The binder, an antibody Fv, covers a mostly β-strand surface of a putative bromo adjacent homology (BAH) domain from a sunflower (Helianthus annuus) zinc finger protein. All binding outcomes here are predictions drawn from modeled complexes, and neither they nor the structures have been measured.

Target: MMWNFFHSYIFLSYTKNLFIARLNDVVGLFVCTVGDYVRIRSHDPKTSVYVARVQSLDVEHQMVRIQRYYFPEETKQGRKRFHGTKEVISSNHYDVQSIHAIQGKCVVRSLENYMTLKCVGVDDYFCRFEYDCVEKCIVNDSVAVYCDCQMPCNPDLFMVQCNGCECWFHPSCKGMKDKDAKRLTKFLCSKKCSDDDAK

Starting binder: VH: EVQLVESGGDLVKPGGSLKLSCAASRFDMKYDDMSWVRQTPDKRLEWVATINDDGSRKYYPDSVKGRFTISRDNAKNTLYLQMSSLRSEDTAMYYCARGLTSVILYWGQGTSVTVSS VL: DVVMTQTPLSLPVSLGDQASISCRSSQSLKLDDDDYDLHWYLQKPGQSPKVLMYKASHRVSGVSDRFSGSGSGTDFTLKISRVEAEDLGVYFCSQGLNGPPTFGAGTKLELK

Predicted structure:
């Protein structure tokens, strides 16, 4: 009877949605549906969870097909200076997991939307790269680059904007500390930018 | 509960054609890769075809490549297998299958195809 | 293609016996996180196959704890601690790692 209640509740959602009851969790229940991002228990000694996107649901077997997202450390290339702390990388790695491996929901945003957050929570992430888990390579490298170093933006690193060209630069790439760059009322990336002042 | 119901199996002569259908119910097929698996008279199981969720990618073993075409109509929640140039070794029970990324979670009831002169 | 070899092809038993079915692959089936791309199905007489175990050792929801799976790499075993009449049928192993799915030839579990 209680099982029929869960199937009835899941029955209302079986076309598109999954309701997940964490049977041993007194903190609460959450609803999961196709397209949602979730944290899944990992057996990797370096991380306790990995991020995935729900692709499809099997209510009867209590299983989910997921698209795995990788932390930069998990890729062959590893974490680079331009990777944000909350960055995840999409992949072509699909897997089947028990719904009981789901630790909770999370949100994966574009970098642009992520940078509009006032407060970054434990379950906030962003994504801009794609990883081919067979060829072990990054397959989408069309992201915007900045500074003399021509690297993607790390949202966790401070950058200064040139008052002339309006491009963004890392203080370290200009030979200064973040602290000193923050004190500037005007920053010019080169002498040529100061010559652009036309009235 | 999930149901997969195949139809269209028949007795055909070598060189003939046949179209199988699989009606899915109680889940939305458009989120899943779908497959056909056949069981030959000696009871061996053989993968026949896989189609991804939107139908943009289709996969076949060499034994049927060029002769069989898998397709789907997500609006009708239906999977198809168009078979042509049929041979006696294509004689089998044909199953519709859900979840063939690593494990087949559901098998249909099967539809029988016999290729005989 | 990955070749899957099951032994024995026929396994006569009495009800209540332990049963053990072997599956060997021509290539390692190792996945990430110490999982293996090895699955078990049971086809009861007159029925289509039904999933029993996935990733070598995980029972699908609703499968009796009398079933257990073990193994690693290329060698896998399905055990039934006490055979019941409902367990009779043909057991298939399968893989789908990095390519086309392939199946073992089956093991028929039948009464003596």
């Amino acid at each position: 009877m209680m099982w029929n209640f869960f199937h009835s509740y899941i029955f209302l959602s079986y076309t598109k949605n999954l309701f997940i009851a964490r049977l041993n969790d007194v903190v609460g229940l959450f609803v999961c549906t196709v397209g949602d991002y979730v944290r899944i228990r990992s057996h990797d000694p370096k991380t306790s969870v990995y991020v995935a996107r729900v692709q499809s649901l099997d209510v009867e077997h209590q299983m989910v097909r997921i698209q795995r997202y990788y932390f930069p450390e998990e890729t062959k290339q590893g974490r680079k200076r331009f990777h944000g702390t909350k960055e995840v990388i999409s992949s072509n790695h699909y897997d089947v997991q028990s719904i009981h491996a789901i630790q909770g929901k999370c949100v994966v945003r574009s970098l642009e939307n992520y940078m509009t957050l006032k407060c970054v929570g434990v379950d906030d992430y962003f994504c801009r790269f794609e990883y081919d888990c067979v060829e072990k390579c990054i397959v989408n490298d069309s992201v915007a680059v900045y500074c003399d170093c021509q690297m993607p933006c790390n949202p966790d690193l401070f950058m200064v904007q040139c008052n002339g060209c309006e491009c963004w630069f890392h203080p370290s790439c200009k030979g200064m500390k973040d602290k000193d760059a923050k004190r500037l009322t005007k920053f010019l990336c080169s002498k040529k930018c100061s010559d652009d002042d036309a009235k | 509960e999930v149901q997969l119901v195949e139809s269209g199996g028949d007795l055909v002569k070598p060189g003939g054609s046949l179209k199988l259908s699989c009606a899915a119910s109680r889940f939305d097929m458009k989120y899943d890769d779908m497959s056909w698996v056949r069981q030959t008279p000696d009871k061996r199981l053989e993968w026949v075809a896989t189609i991804n969720d939107d139908g943009s990618r289709k996969y076949y073993p060499d034994s049927v490549k060029g002769r069989f075409t898998i397709s789907r109509d997500n609006a009708k929640n239906t999977l198809y297998l168009q078979m042509s140039s049929l041979r006696s070794e294509d004689t089998a029970m044909y199953y519709c299958a859900r979840g063939l990324t690593s494990v087949i979670l559901y098998w249909g009831q099967g539809t029988s195809v016999t290729v005989s002169s | 293609d990955v070749v899957m070899t099951q032994t024995p092809l026929s396994l006569p038993v009495s009800l209540g016996d332990q049963a053990s079915i072997s599956c060997r692959s021509s290539q390692s089936l190792k996945l990430d996180d110490d999982d293996y791309d090895l699955h078990w199905y049971l086809q009861k007489p007159g029925q289509s196959p039904k999933v029993l175990m996935y990733k070598a050792s995980h029972r699908v929801s609703g499968v009796s704890d009398r079933f257990s799976g073990s193994g690693s790499g290329t060698d896998f075993t399905l055990k039934i601690s006490r055979v019941e009449a409902e367990d009779l049928g043909v057991y298939f192993c399968s893989q789908g790692l990095n390519g086309p799915p392939t199946f073992g030839a089956g093991t028929k579990l039948e009464l003596k």

Binder residues carry H: (heavy) or L: (light), numbered sequentially along each chain; target residues have no prefix.

## Design 1

H:Tyr31Arg/H:Thr101Tyr replaces a CDR-H1 ring resting on Val34 and Ser56 and a CDR-H3 threonine grazing Arg65 and Val96. The variant's affinity is estimated to be far below that of the starting design. No reliable pose emerges; the larger side chain at H:101 may not fit.

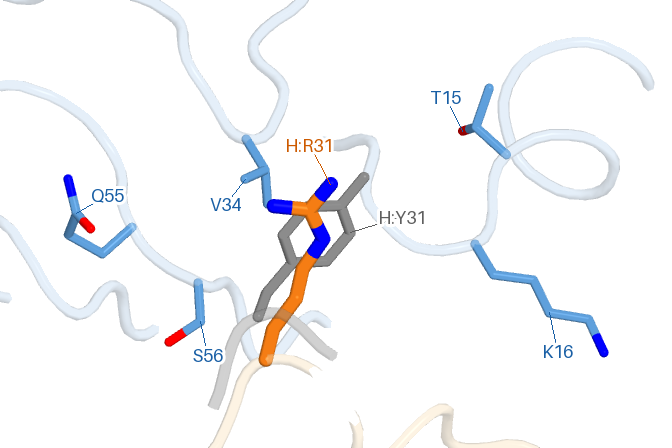
H:Tyr31Arg near Val34, Gln55 and Ser56, with the old side chain gray, the new one orange and target residues blue. These views use one predicted model apiece and draw its polar contacts as dashes; the discussion ignores those that don't recur across predictions.

## Design 2

H:Asp53Pro/H:Leu105Thr changes a CDR-H2 residue without lasting target contact and a CDR-H3 leucine lying against Asp58 and Met63. With these mutations, binding would probably improve, making this the best design so far.

H:Thr105 keeps the Met63 contact and hydrogen-bonds to Asp58, plausibly suiting the carboxylate better than leucine does. H:Pro53 stays off the target but could contribute indirectly. Elsewhere, H:Arg98 bonds to Ser56, H:Leu100 meets Met63 and L:Tyr54 meets Val96.

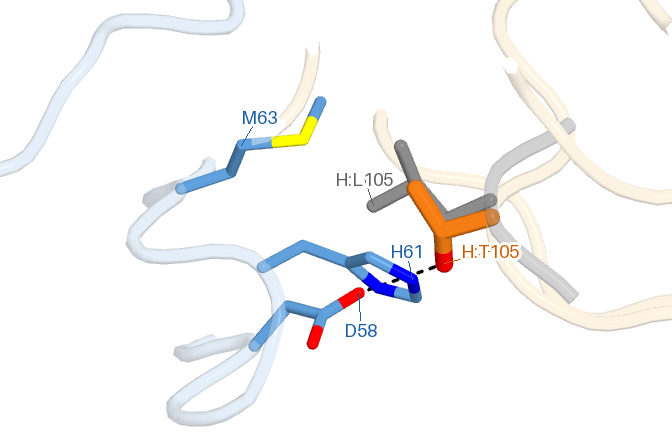
H:Leu105Thr beside Asp58, His61 and Met63.

## Design 3

H:Leu100Met/H:Val103Tyr/L:Ser61Ile alters the CDR-H3 leucine touching Met63, Arg65 and Val96, the valine on Val96, and a CDR-L2 serine against His61 and Gln62. Predicted binding verdict: much worsened.

H:Met100 shifts toward Asp58 and Val64, H:Tyr103 adds Met63, and L:Ile61 keeps the same partners. Despite a new H:Asp33 salt bridge to Arg65, the bulkier loop may sit less well: H:Tyr31 loses its backbone bond to Arg65, and H:Arg98 its bond to Ser56.

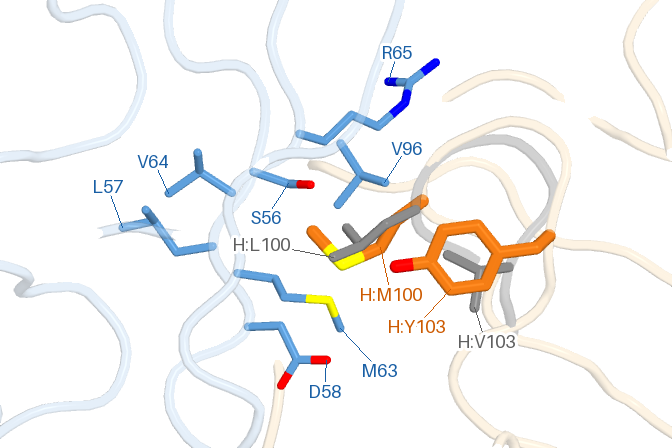
H:Leu100Met/H:Val103Tyr among Asp58, Met63, Val64, Arg65 and Val96.

## Design 4

H:Arg26Phe/H:Thr101Trp/L:Tyr54Val changes an arginine skimming Tyr14, the threonine against Arg65, Tyr94 and Asp95, and a framework ring on Met63 and Val96. Modeling estimates that this greatly diminishes binding. The complex is unresolved, possibly because tryptophan crowds its site or valine leaves a hydrophobic gap.

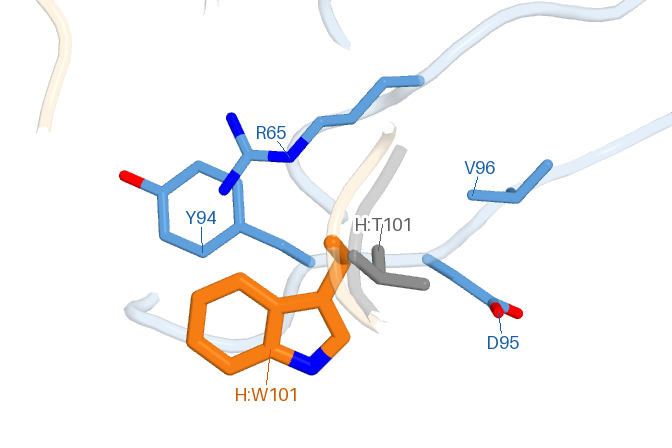
H:Thr101Trp beside Arg65, Tyr94, Asp95 and Val96.

## Design 5

H:Arg98Tyr/L:Asp33Met/L:Lys55Met replaces three charged residues. H:Arg98 bonds to Ser56 and the Leu57 backbone, L:Asp33 brushes His43 and Arg68, and L:Lys55 pairs with Asp95 and bonds to the Val96 backbone. Affinity is estimated to be far below that of the best design so far. No dependable pose forms, perhaps because methionine cannot replace the lysine's salt bridge.

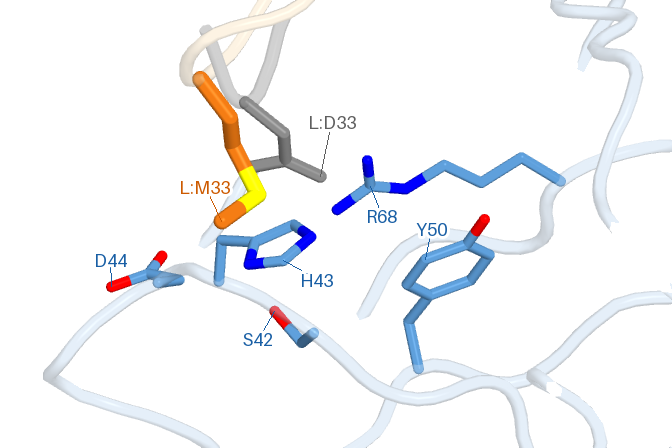
L:Asp33Met overlaid on the earlier pose, near His43, Asp44 and Arg68.

## Design 6

H:Tyr31Val/H:Val103Ala shrinks two residues: the tyrosine, which touches Val34 and bonds to Arg65 through its backbone, and the valine on Val96. Binding would probably be severely compromised. The binder has no clear placement, and lost nonpolar surface at either site could be responsible.

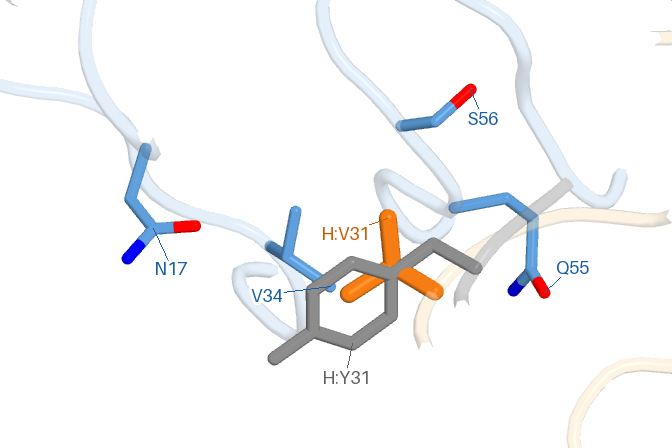
H:Tyr31Val near Val34, Gln55 and Ser56.

## Design 7

H:Tyr31Ser/H:Leu100Gln puts polar groups in place of the ring on Val34 and the leucine across Met63, Arg65 and Val96. Predicted verdict: binding is sharply worsened, with no trustworthy pose. A glutamine amide may be costly to bury against methionine and valine, though the serine's share is unknown.

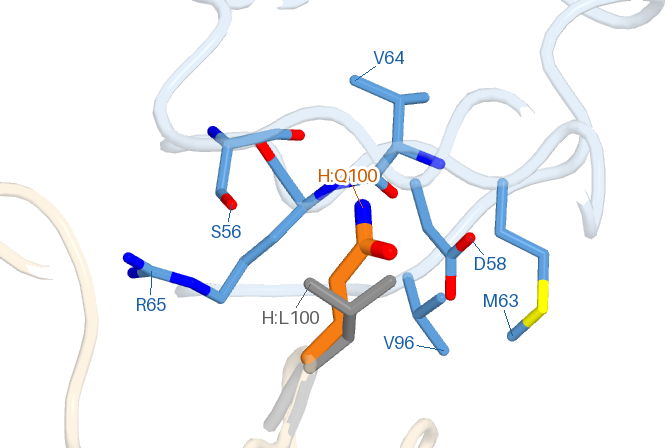
H:Leu100Gln overlaid on the earlier pose, near Met63, Arg65 and Val96.

## Design 8

H:Tyr31Trp/L:Tyr54Arg swaps the rings on Val34 and on Met63 and Val96, respectively. The model estimates that this diminishes binding greatly and settles on no pose. Arginine would put a charge on a hydrophobic patch; as in design 4, the light-chain ring may be missed.

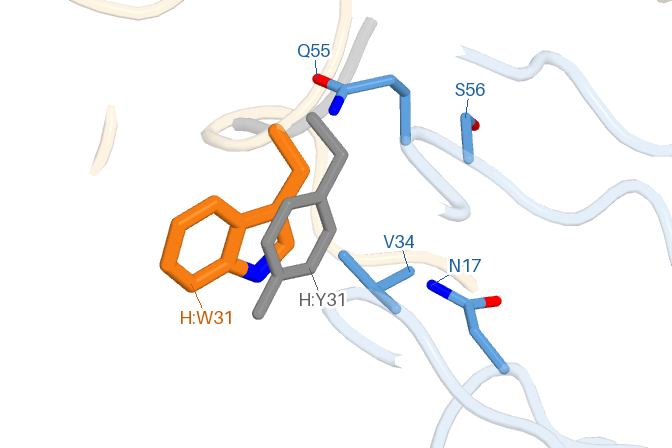
H:Tyr31Trp overlaid on the earlier pose, near Val34, Gln55 and Ser56.

## Design 9

H:Asp32Gly/H:Thr101Asn/H:Tyr106Arg changes the aspartate bonded to Ser56, the threonine beside Tyr94, and a CDR-H3 tyrosine bonded to Asp58, Glu60 and His61. Estimated affinity is lower than that of the best design so far.

H:Asn101 adds hydrogen bonds to Arg65 and the Tyr94 backbone, and H:Arg106 forms salt bridges with Asp58 and Glu60. However, both H:Gly32 and H:Arg98 lack the earlier Ser56 bonds. The new polar contacts may not repay those losses and the cost of shedding water.

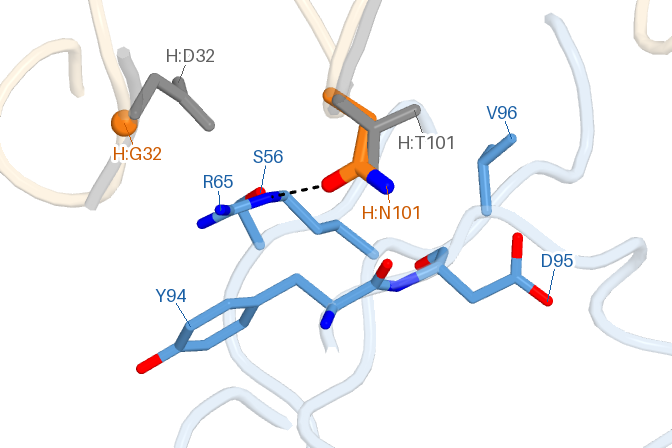
H:Thr101Asn/H:Asp32Gly with Ser56, Arg65, Tyr94 and Asp95.

## Design 10

H:Tyr31Lys/L:Ser61Thr replaces the ring on Val34 and the serine against His61 and Gln62. If these mutations were made, binding would probably be badly compromised.

H:Lys31 retains the tyrosine's contacts, L:Thr61 adds hydrogen bonds to the His61 backbone and Gln62, and H:Arg98 pairs with Asp58. H:Tyr106 loses its His61 bond, but the contacts hardly explain so large a drop.

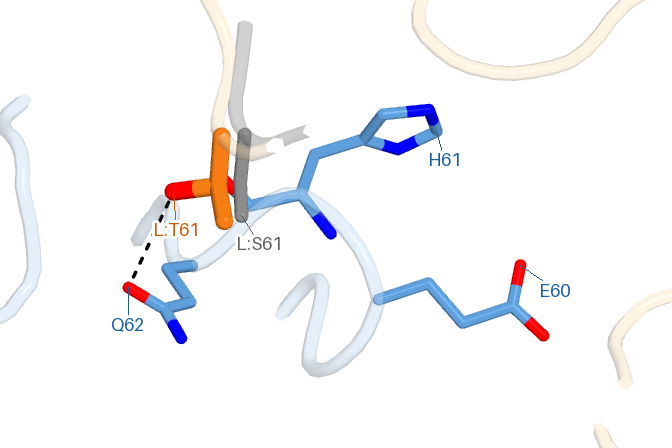
L:Ser61Thr beside Glu60, His61 and Gln62.

## Design 11

H:Leu100Tyr/H:Thr101Trp/L:Asp33Tyr places aromatics at the two CDR-H3 positions against Arg65 and at the CDR-L1 aspartate grazing Arg68. Predicted binding verdict: greatly worsened. No credible pose results, and adjacent large rings may overfill the space over the target's strands.

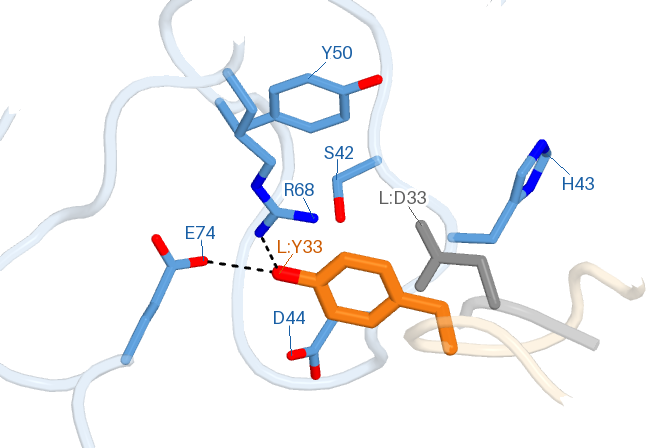
L:Asp33Tyr near His43, Asp44, Tyr50 and Arg68.

## Design 12

H:Leu100Val/H:Val103Asp changes two hydrophobic residues that touch Val96. Modeling estimates that this strongly diminishes binding and leaves the pose uncertain. Valine may fall short of the leucine's partners, while aspartate brings charge to a nonpolar spot.

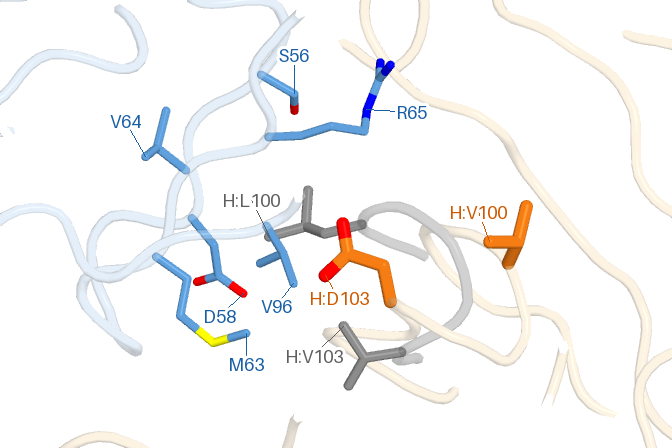
H:Leu100Val/H:Val103Asp overlaid on the earlier pose, near Met63, Arg65 and Val96.

## Design 13

H:Asp28Gln/H:Arg98Val/H:Thr105Lys alters an aspartate skimming Asn17, the arginine bonded to Ser56 and Leu57, and the threonine bonded to Asp58. Affinity is estimated to be far lower than that of the best design so far, with no reliable pose. Valine cannot make the arginine's side-chain bonds, and lysine, though opposite in charge to Asp58, may be too long.

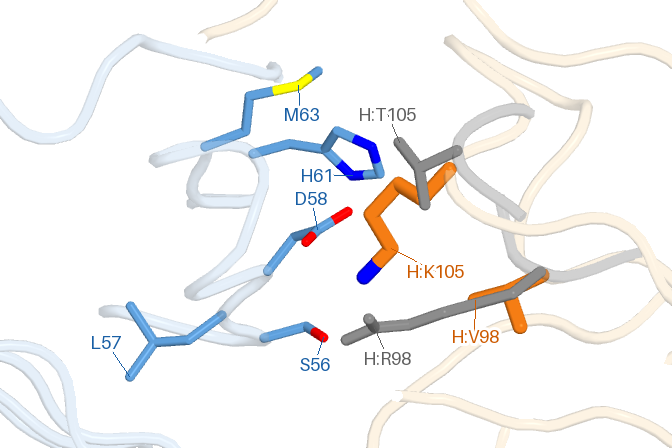
H:Thr105Lys/H:Arg98Val overlaid on the earlier pose, near Ser56, Leu57, Asp58 and Met63.

## Design 14

H:Arg57Lys/H:Thr101Val/L:Pro100Arg changes the threonine against Arg65, Tyr94 and Asp95, plus CDR-H2 and CDR-L3 residues without lasting target contact. Binding would probably be improved, and this becomes the best design so far.

H:Val101 keeps the same neighbors, while the other two stay off the target. H:Arg98 gains a salt bridge to Asp58, and H:Val103 leaves Val96. Trading a hydroxyl for a methyl may ease burial without adding bulk, although no variant isolates this mutation.

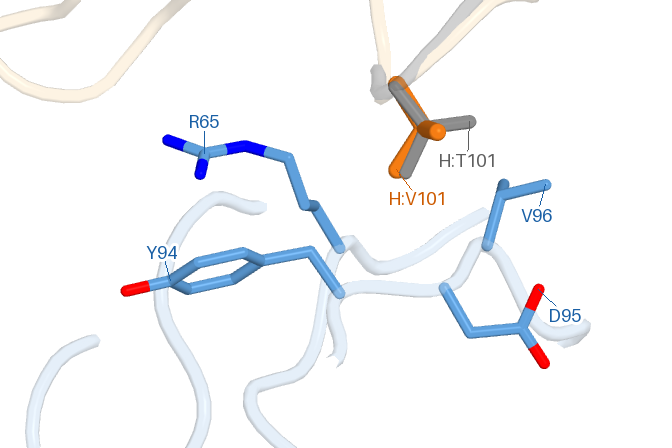
H:Thr101Val against Arg65, Tyr94 and Asp95.

## Design 15

H:Tyr31Asn/L:Asp35Glu replaces the ring on Val34 and a CDR-L1 aspartate near the like-charged Asp95. Predicted binding verdict: steady, so neither mutation is kept.

H:Asn31 loses Val34 but keeps the backbone bond to Arg65, suggesting the ring is not essential. L:Glu35 reaches His43 with a hydrogen bond, yet remains close to Asp95.

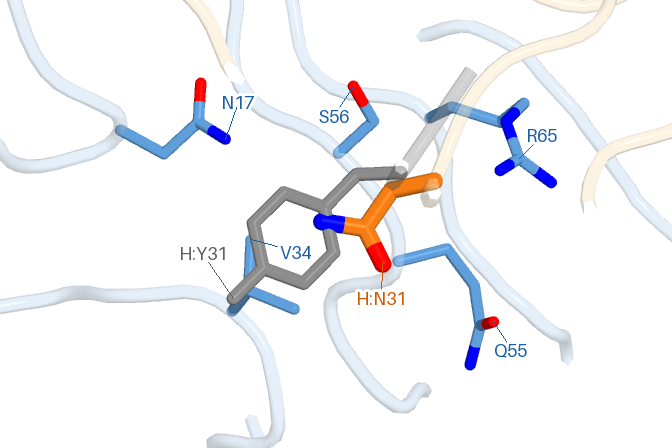
H:Tyr31Asn near Val34, Ser56 and Arg65.

## Design 16

H:Asp28Glu/H:Tyr31Asn/L:Asp35Glu repeats that pair and lengthens an aspartate brushing Lys16 and Asn17. The model estimates that binding is essentially unchanged, and the mutations are not kept.

H:Glu28 makes no lasting contact, H:Asn31 touches Val34 and bonds to Arg65, and L:Glu35 stays near Asp95 without the His43 bond. These shifting peripheral contacts seem to matter little.

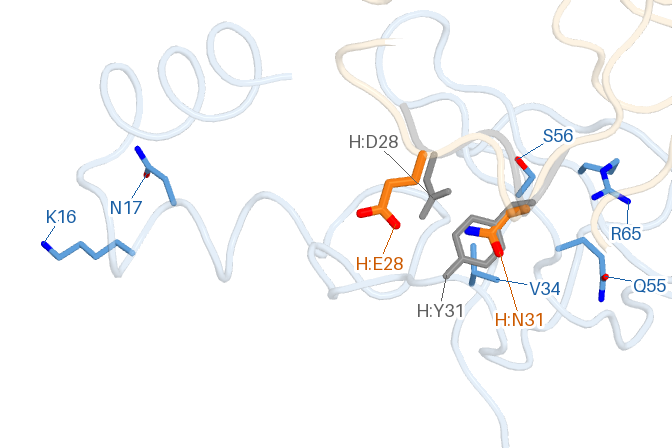
H:Tyr31Asn/H:Asp28Glu near Lys16, Asn17, Val34 and Arg65.

## The resulting binder

Design 14 is the best overall, carrying H:Asp53Pro/H:Arg57Lys/H:Thr101Val/H:Leu105Thr/L:Pro100Arg. It is predicted to bind far better than the starting design, with moderate confidence in the modeled interface.

Final binder: VH: EVQLVESGGDLVKPGGSLKLSCAASRFDMKYDDMSWVRQTPDKRLEWVATINPDGSKKYYPDSVKGRFTISRDNAKNTLYLQMSSLRSEDTAMYYCARGLVSVITYWGQGTSVTVSS VL: DVVMTQTPLSLPVSLGDQASISCRSSQSLKLDDDDYDLHWYLQKPGQSPKVLMYKASHRVSGVSDRFSGSGSGTDFTLKISRVEAEDLGVYFCSQGLNGRPTFGAGTKLELK

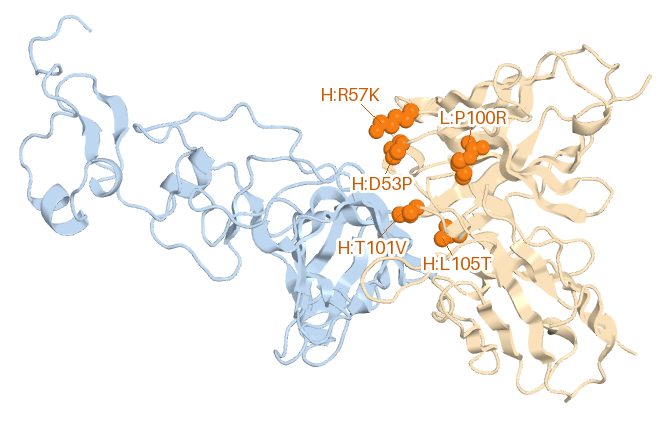
The final complex, target pale blue and binder pale orange, with side chains that differ from the start as orange spheres.

## What the target wants

The predictions favor an interface carried by CDR-H3 and the CDR-L2 region, though combined mutations make each position's role an inference. Met63 and Val96 suit nonpolar cover from H:Leu100, H:Val103 and L:Tyr54, with a compact valine at H:101 against Arg65 and Tyr94. Asp58 suits hydrogen-bond donors: H:Arg98, the small H:Thr105, and H:Tyr106, which also reaches Glu60 and His61. Around these, the favored design keeps H:Asp32 on Ser56 and salt bridges from L:Lys55 to Asp95 and L:Asp33 to Arg68.

The predictions disfavor aromatics at H:101, replacing H:Leu100 or H:Arg98, and charges on the hydrophobic patch. H:31 accommodates asparagine as well as tyrosine, but designs with other substitutions there all fare poorly. Extra polar contacts alone do not ensure better predicted binding.